# Fitting a minibinder to the FAS1 domain of βig-h3

How do you cover a patch of greasy side chains when acidic groups and exposed backbone, which give up water reluctantly, lie right beside it? That is the problem at this site on the FAS1 domain of bovine transforming growth factor-beta-induced protein ig-h3.

Target sequence: MGTVMDVLKGDNRFSMLVAAIQSAGLTETLNREGVYTVFAPTNEAFQALPRGELNKLMGNAKELANILKYHVGDEILVSGGIGALVRLKSLQGDKLEVSSKNNVVSVNKEPVAEVDIMATNGVVHAISSVL

The 71-residue starting binder: MTIKEQLVAVYRMLGFDEEEIEKIELNPSTVKRLIRVVKRRAKRAKKGSKRRRFYIQLRYFLKDLLRKLKQ

Predicted starting complex, target first:
């Protein structure tokens, strides 16, 4: 059991995300001490992007880093702690809108596929869309 | 992740060392005791702080964990 990065590396659903994090130079950031919430797109989420958008995203390390930082909240947020709506500040600077309705958690109105994958420095929530 | 692994993750987030973690038993009383720890730490943390919100979030997670253990 390890950091959010170790959790992502240990689960093959996130192999494209791990590659993206490494390409963007964010591995050390996510291994650092601190407490994070990672909304982690699965491989299917990346593959759901139009081909041109995926290529564009992966081809610019600085732009990729900013997009990936938007997926990372600077505080822990577990599913049971959301209430109706929480605005969570991302490492990119903009806010994520996280809601819970009928026991379904959503980020920016997109349903979260799996919640509360705990790590030693945060929590991972698997999502089916790139934000 | 197993319930045991989730509980271990919370112990590490709270700063318990490996010797203390090796002693944990997966049962409702262990989880209830940890809930009391995070409640006390939240109360002692400054109102409105990130640290207080951190402990409140762990309390919610542990309450869900306790519910799963009782099923």
């Amino acid at each position: 059991m390890g950091t959010v990065m170790d959790v992502l590396k240990g689960d093959n659903r996130f192999s494209m995300l791990v590659a993206a994090i490494q390409s963007a130079g964010l591995t050390e950031t996510l291994n650092r001490e601190g407490v994070y919430t990672v909304f982690a797109p699965t491989n299917e989420a990346f593959q759901a992007l139009p081909r041109g958008e995926l290529n564009k995203l992966m081809g610019n390390a600085k732009e990729l880093a900013n997009i990936l930082k938007y997926h990372v909240g600077d505080e822990i947020l577990v599913s049971g702690g959301i209430g109706a709506l929480v605005r969570l500040k991302s490492l990119q600077g903009d806010k994520l809108e996280v809601s819970s309705k009928n026991n379904v958690v959503s980020v920016n109105k997109e349903p979260v596929a799996e919640v509360d994958i705990m790590a030693t420095n945060g929590v991972v929530h698997a999502i089916s869309s790139v934000l | 992740m197993t319930i045991k692994e989730q509980l271990v993750a919370v112990y590490r987030m709270l700063g318990f060392d490996e010797e203390e973690i090796e002693k944990i038993e997966l049962n409702p009383s262990t989880v209830k005791r940890l809930i009391r720890v995070v409640k006390r730490r939240a109360k002692r943390a400054k109102k409105g702080s990130k640290r207080r919100r951190f402990y409140i979030q762990l309390r919610y997670f542990l309450k869900d964990l306790l519910r799963k253990l009782k099923q």

All structures here are computed, and every verdict on binding comes from a prediction rather than a measurement. A script picks the mutations, always in the binder, and each variant is compared with the best so far, the working design.

## 1. Positions 5, 6, 50 and 54

Tyrosine in place of Glu5, phenylalanine in place of Gln6, arginine in place of Lys50 and leucine in place of Phe54 are together predicted to weaken binding. Position 6 trades a hydrogen bond to the target's Asp116 backbone for packing against Ile117 and Met118, while position 50's salt bridge moves from target Asp74 to Glu75. The lost hydrogen bond may matter, but no mutation is isolated.

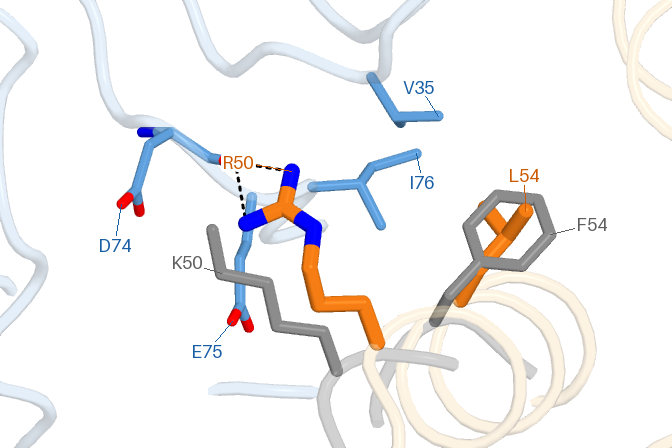
Arginine in place of Lys50 and leucine in place of Phe54 near target Val35, Asp74, Glu75 and Ile76, with old side chains gray, new ones orange and target residues blue. Throughout, dashed lines are the polar contacts of just the one model drawn; the description keeps to bonds found in a majority of the models.

## 2. Positions 12, 23, 44 and 52

With lysine in place of Arg12 and Arg44, arginine in place of Lys23 and histidine in place of Arg52, predicted affinity rises. Lys12, like the arginine, hydrogen-bonds to the target's Met1 backbone and rests on Thr120. The others never steadily touch the target, so contacts don't explain the gain. All four carry forward.

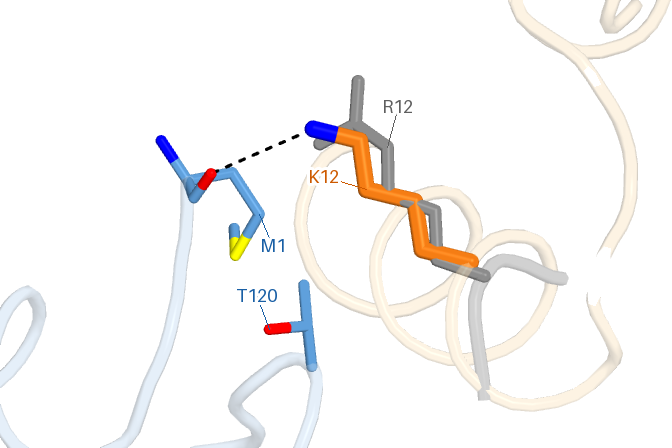
Lysine in place of Arg12, beside target Met1 and Thr120.

## 3. Positions 54 and 61

Methionine in place of Phe54 with tyrosine in place of Phe61 is predicted to be neutral. Met54 still covers target Val35 and Ile76, suggesting a ring is unnecessary there. Tyr61 keeps target Val78 and Met118 but loses Asp116. The working design stays.

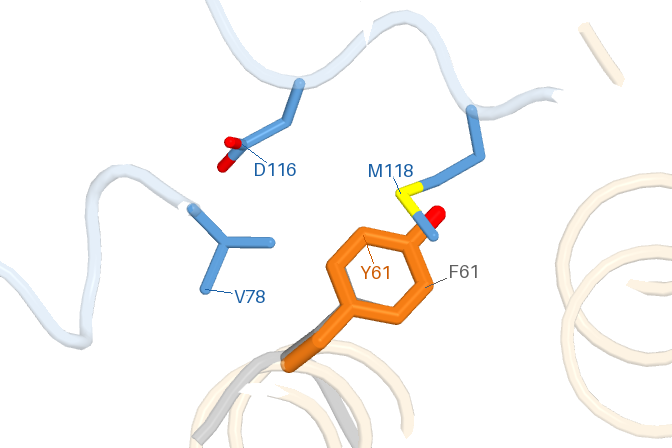
Tyrosine in place of Phe61, with target Val78, Asp116 and Met118.

## 4. Positions 57 and 61

Aspartate in place of Gln57 plus tyrosine in place of Phe61 is predicted to weaken binding sharply. No reliable complex emerges. Gln57 had lain along target Ile76, Leu77 and Val78, hydrogen-bonding to the Val78 and Gly81 backbone. Since variant 3 tolerates Tyr61, suspicion falls on aspartate, which is shorter, charged and unable to donate hydrogen bonds.

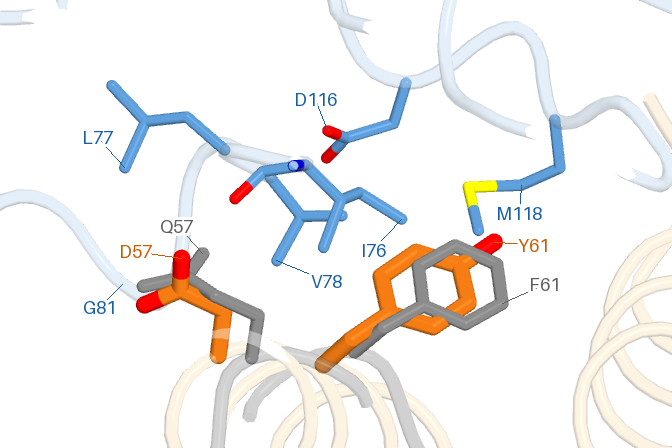
Aspartate in place of Gln57 and tyrosine in place of Phe61, near target Ile76, Val78, Gly81 and Met118.

## 5. Positions 9 and 60

Put glutamate in place of Ala9 and arginine in place of Tyr60, and predicted affinity falls steeply. The binder can no longer be placed with confidence. Ala9 had nestled against target Met1 and Met118, and Tyr60 against target Gly80 and Gly81. Crowding a charge between methionines or removing the flat ring could be responsible.

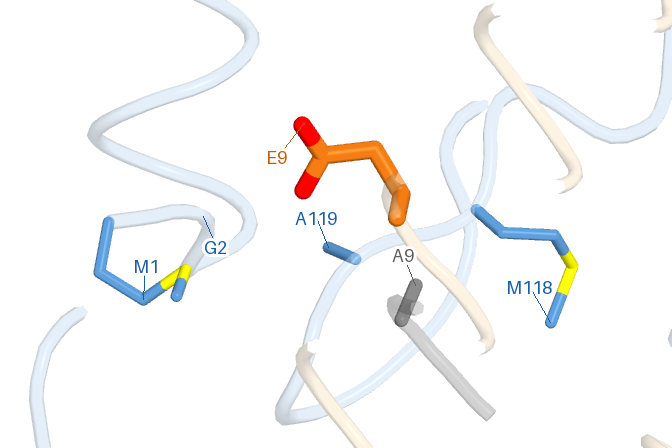
Glutamate in place of Ala9, among target Met1, Gly2, Met118 and Ala119.

## 6. Positions 11 and 15

Methionine in place of Tyr11 with lysine in place of Gly15 is predicted to be beneficial. Position 11 has no steady contact either way, while Lys15 newly grazes target Glu33. Charge attraction may help, though the evidence is thin. Both join the working design.

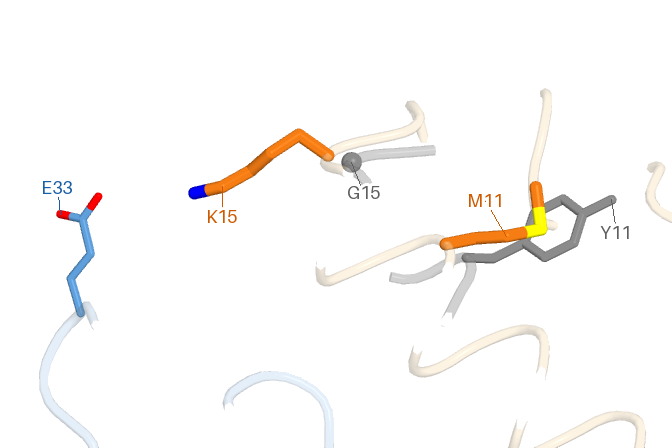
Lysine in place of Gly15 and methionine in place of Tyr11, with target Glu33.

## 7. Positions 53 and 61

Leucine in place of Arg53 with arginine in place of Phe61 is predicted to be strongly deleterious. The model finds no convincing bound arrangement. Plausible causes are losing Arg53's salt bridge to target Glu75 and forcing a charge onto target Val78 and Met118, where the phenyl ring sat.

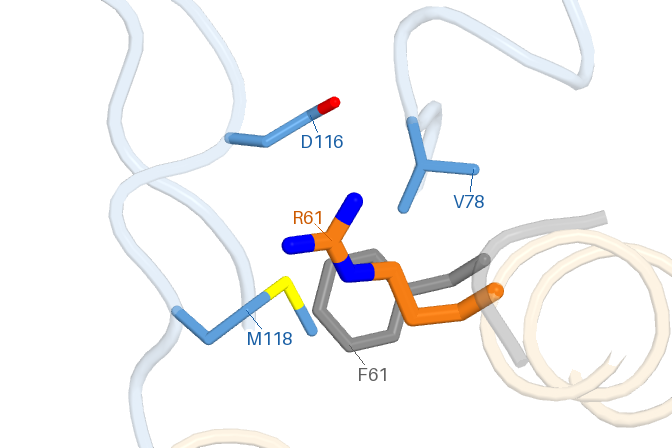
Arginine in place of Phe61, near target Val78, Asp116 and Met118.

## 8. Positions 3 and 6

Aspartate in place of Ile3 and asparagine in place of Gln6 are predicted to strengthen binding. Gln6 by now only brushes target Asp116, whereas Asn6 hydrogen-bonds to the backbone of both Asp116 and Met118. Binder Val10 also meets target Met118, although binder Gln57 loses its bond to target Gly81. Position 3 makes no steady contact, so the shorter amide is the likelier contributor. Both are kept.

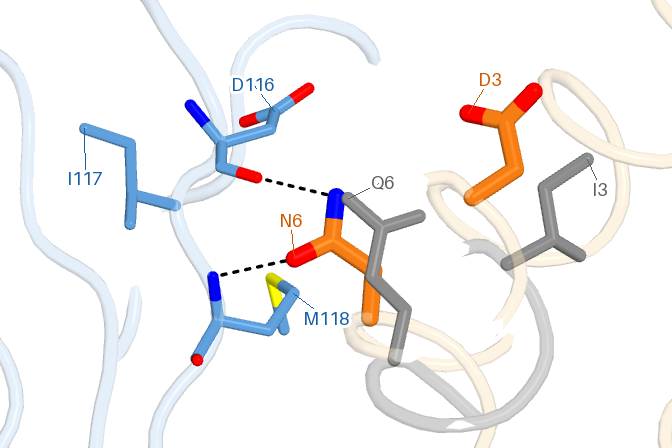
Asparagine in place of Gln6 and aspartate in place of Ile3, with target Asp116, Ile117 and Met118.

## 9. Positions 1 and 54

With alanine in place of the binder's Met1 and isoleucine in place of Phe54, predicted affinity rises. Position 1 exchanges packing on target Met1 and Ile117 for a backbone hydrogen bond to Glu114. Ile54 reaches target Val35 and Ile76, where Phe54 had retained only Val35. Either could help, and both carry forward.

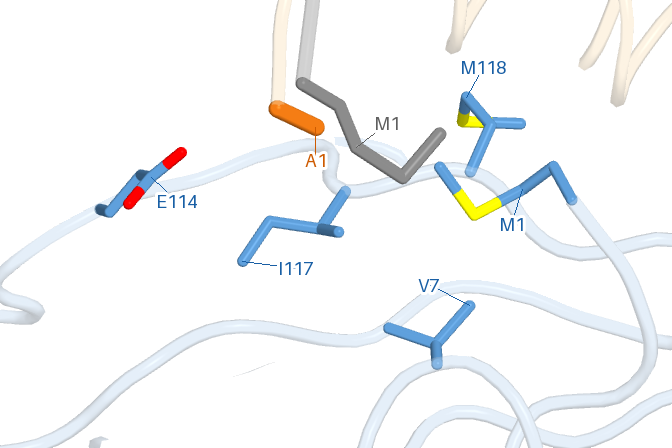
Alanine in place of binder Met1, near target Met1, Glu114 and Ile117.

## 10. Positions 61 and 64

Asparagine in place of Phe61 and tyrosine in place of Asp64 are predicted to weaken binding greatly. Asn61 keeps target Met118 but loses Val78 and Asp116. Tyr64 removes a like charge near target Asp116 yet finds no steady partner. Lost hydrophobic cover probably outweighs any electrostatic relief.

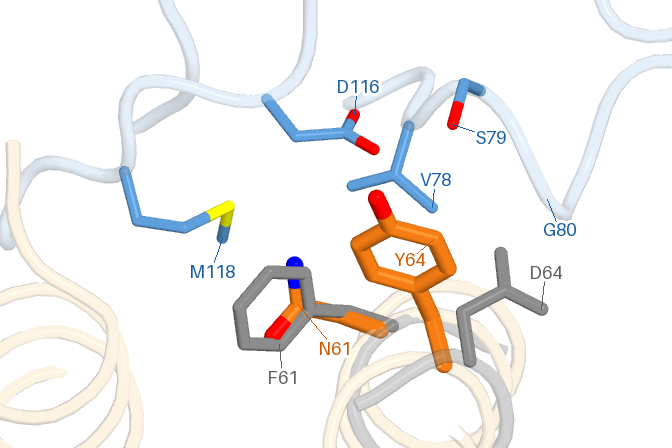
Asparagine in place of Phe61 and tyrosine in place of Asp64, near target Val78, Asp116 and Met118.

## 11. Positions 1 and 15

Glutamate in place of Ala1 with glycine in place of Lys15 is predicted to be deleterious. The hydrogen bond to target Glu114 and the light touch on Glu33 both disappear. Each mutation makes the binder more negative near an acidic residue, which may explain the decline.

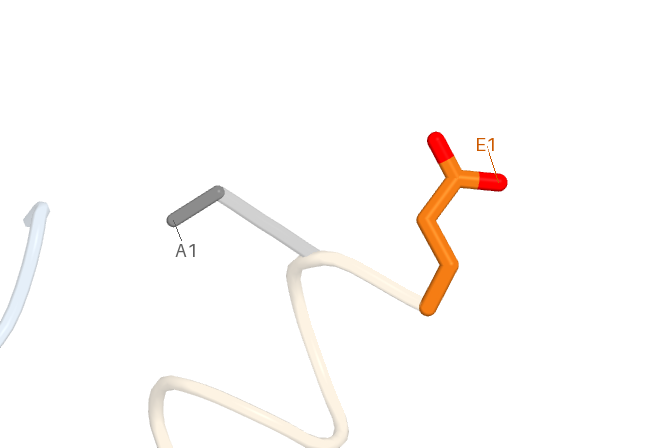
Glutamate in place of Ala1, with the old binder overlaid on the new pose.

## 12. Positions 5 and 61

Given tyrosine in place of Glu5 and leucine in place of Phe61, predicted affinity falls. Both keep their partners: target Met1 for position 5, and target Val78, Asp116 and Met118 for position 61. Binder Val10 loses target Met118, however, and leucine may fill this patch less fully than a ring.

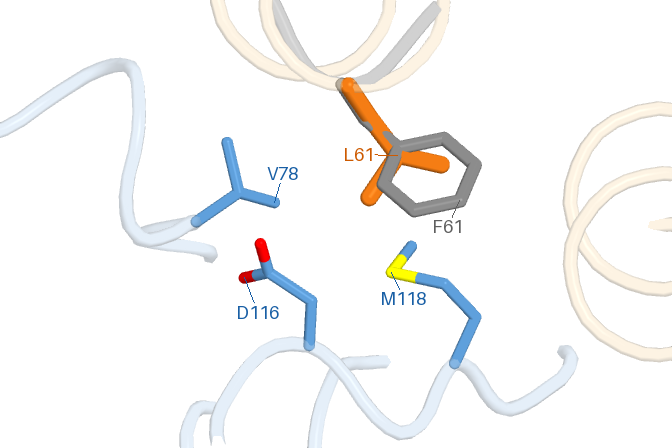
Leucine in place of Phe61, against target Val78, Asp116 and Met118.

## 13. Positions 1 and 58

Threonine in place of Ala1 with phenylalanine in place of Leu58 is predicted to be highly deleterious. Thr1 touches target Ile117 but drops the Glu114 bond. Phe58, like leucine, merely skims the target, while binder Met13 loses target Ile76 and Gly122. Added bulk may disturb neighbouring packing.

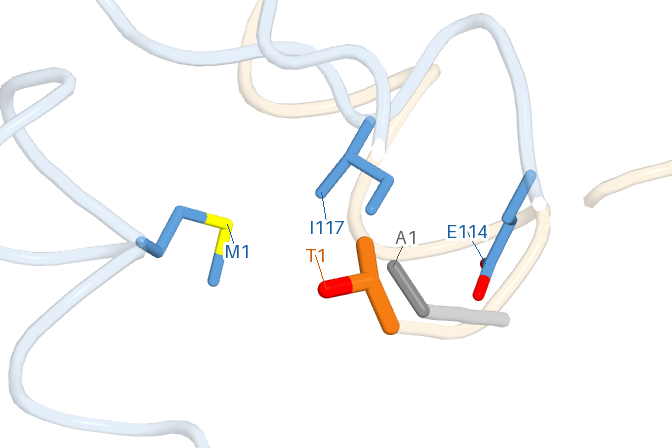
Threonine in place of Ala1, with target Met1, Glu114 and Ile117.

## 14. Positions 13 and 57

With arginine in place of both Met13 and Gln57, predicted affinity plunges. No trustworthy pose remains. Both original residues lay against target Ile76, and Gln57 also bonded to the target's Val78 backbone. Two long cations probably suit this close-packed surface poorly.

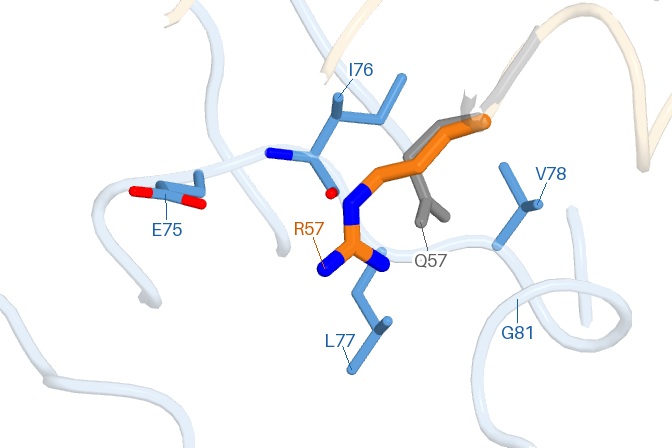
Arginine in place of Gln57, overlaid on the earlier pose near target Ile76, Leu77 and Val78.

## 15. Positions 1 and 13

Valine in place of Ala1 and phenylalanine in place of Met13 leave predicted affinity about level. Val1 preserves the bond to target Glu114. Phe13 keeps target Ile76 and Thr120 and exchanges Gly122 for Val35 and Asn121, so another hydrophobe apparently serves here. Neither is adopted.

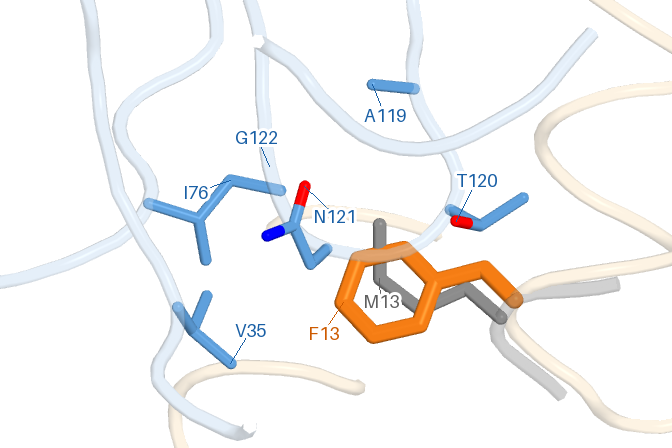
Phenylalanine in place of Met13, among target Val35, Ile76, Thr120 and Asn121.

## 16. Positions 12 and 13

Leucine in place of Lys12 and tyrosine in place of Met13 are predicted to weaken binding severely. Leu12 touches target Met1 and Thr120 but loses the backbone hydrogen bond. Tyr13 leaves target Ile76 and Gly122 and scarcely reaches Thr120. Since phenylalanine is tolerated, the hydroxyl may be hard to bury, though Leu12 could share the blame.

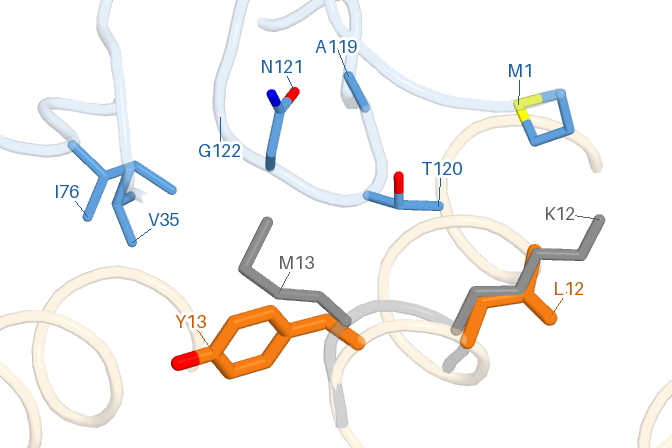
Tyrosine in place of Met13 and leucine in place of Lys12, near target Met1, Ile76 and Thr120.

## 17. Positions 11, 13, 54 and 61

Combining tyrosine in place of Met11 and Phe61, aspartate in place of Met13 and phenylalanine in place of Ile54 is predicted to be very deleterious. Positions 54 and 61 keep their partners, and position 11 still has none. Asp13 holds only target Thr120, making a carboxylate beside target Ile76 the leading suspect.

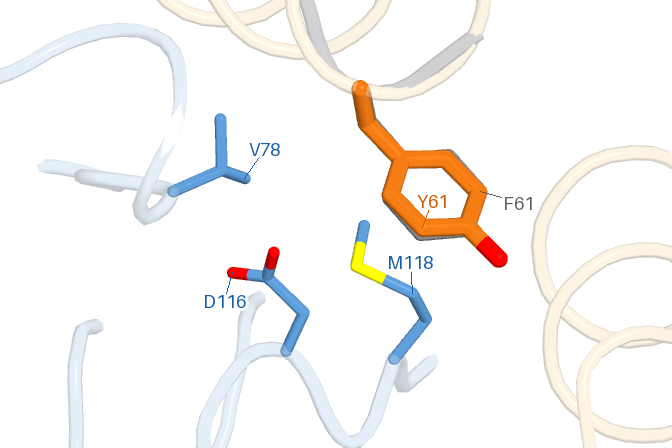
Tyrosine in place of Phe61, beside target Val78, Asp116 and Met118.

## 18. Positions 61 and 64

With leucine in place of Phe61 and alanine in place of Asp64, predicted affinity falls. Leu61 retains the ring's partners, but binder Val10 again loses target Met118. Removing the like charge near target Asp116 apparently cannot compensate.

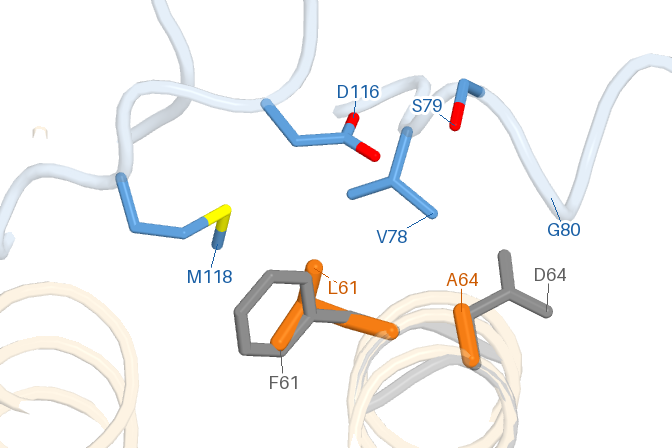
Leucine in place of Phe61 and alanine in place of Asp64, near target Val78, Asp116 and Met118.

## What this target wants

The best design is variant 9, which also carries the mutations of variants 2, 6 and 8. Its modelled interface is confident, and its predicted binding is far better than the starting binder's.

Final sequence: ATDKENLVAVMKMLKFDEEEIERIELNPSTVKRLIRVVKRRAKKAKKGSKRHRIYIQLRYFLKDLLRKLKQ

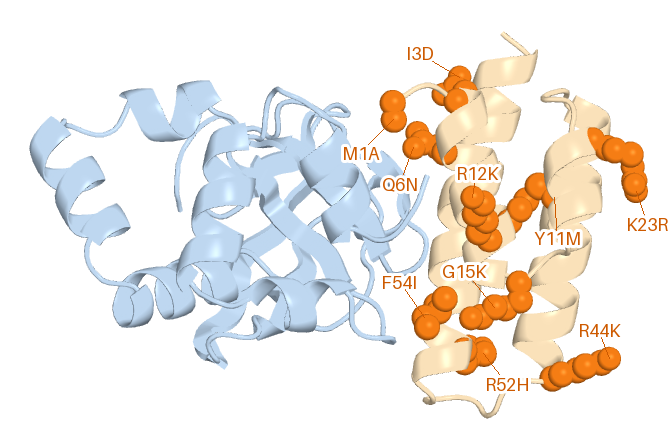
The final complex, with the target pale blue, the binder pale orange and side chains that differ from the start as orange spheres.

Although mutations always come in groups here, the predictions favor a hydrophobic core: phenylalanine or perhaps tyrosine at binder position 61 over target Val78 and Met118, methionine or phenylalanine at 13 against target Ile76 and Thr120, and a hydrophobe such as isoleucine at 54. Around it, they favor neutral amides at 6 and 57 that bond to the target's backbone. They also support keeping the binder's compact Ala9, flat Tyr60, alanine or valine at 1, and positive charges at 12, 15 and 53.

They disfavor variants with charge at 9, 13, 57 or 61, tyrosine at 13, extra bulk at 58, or no ring at 61.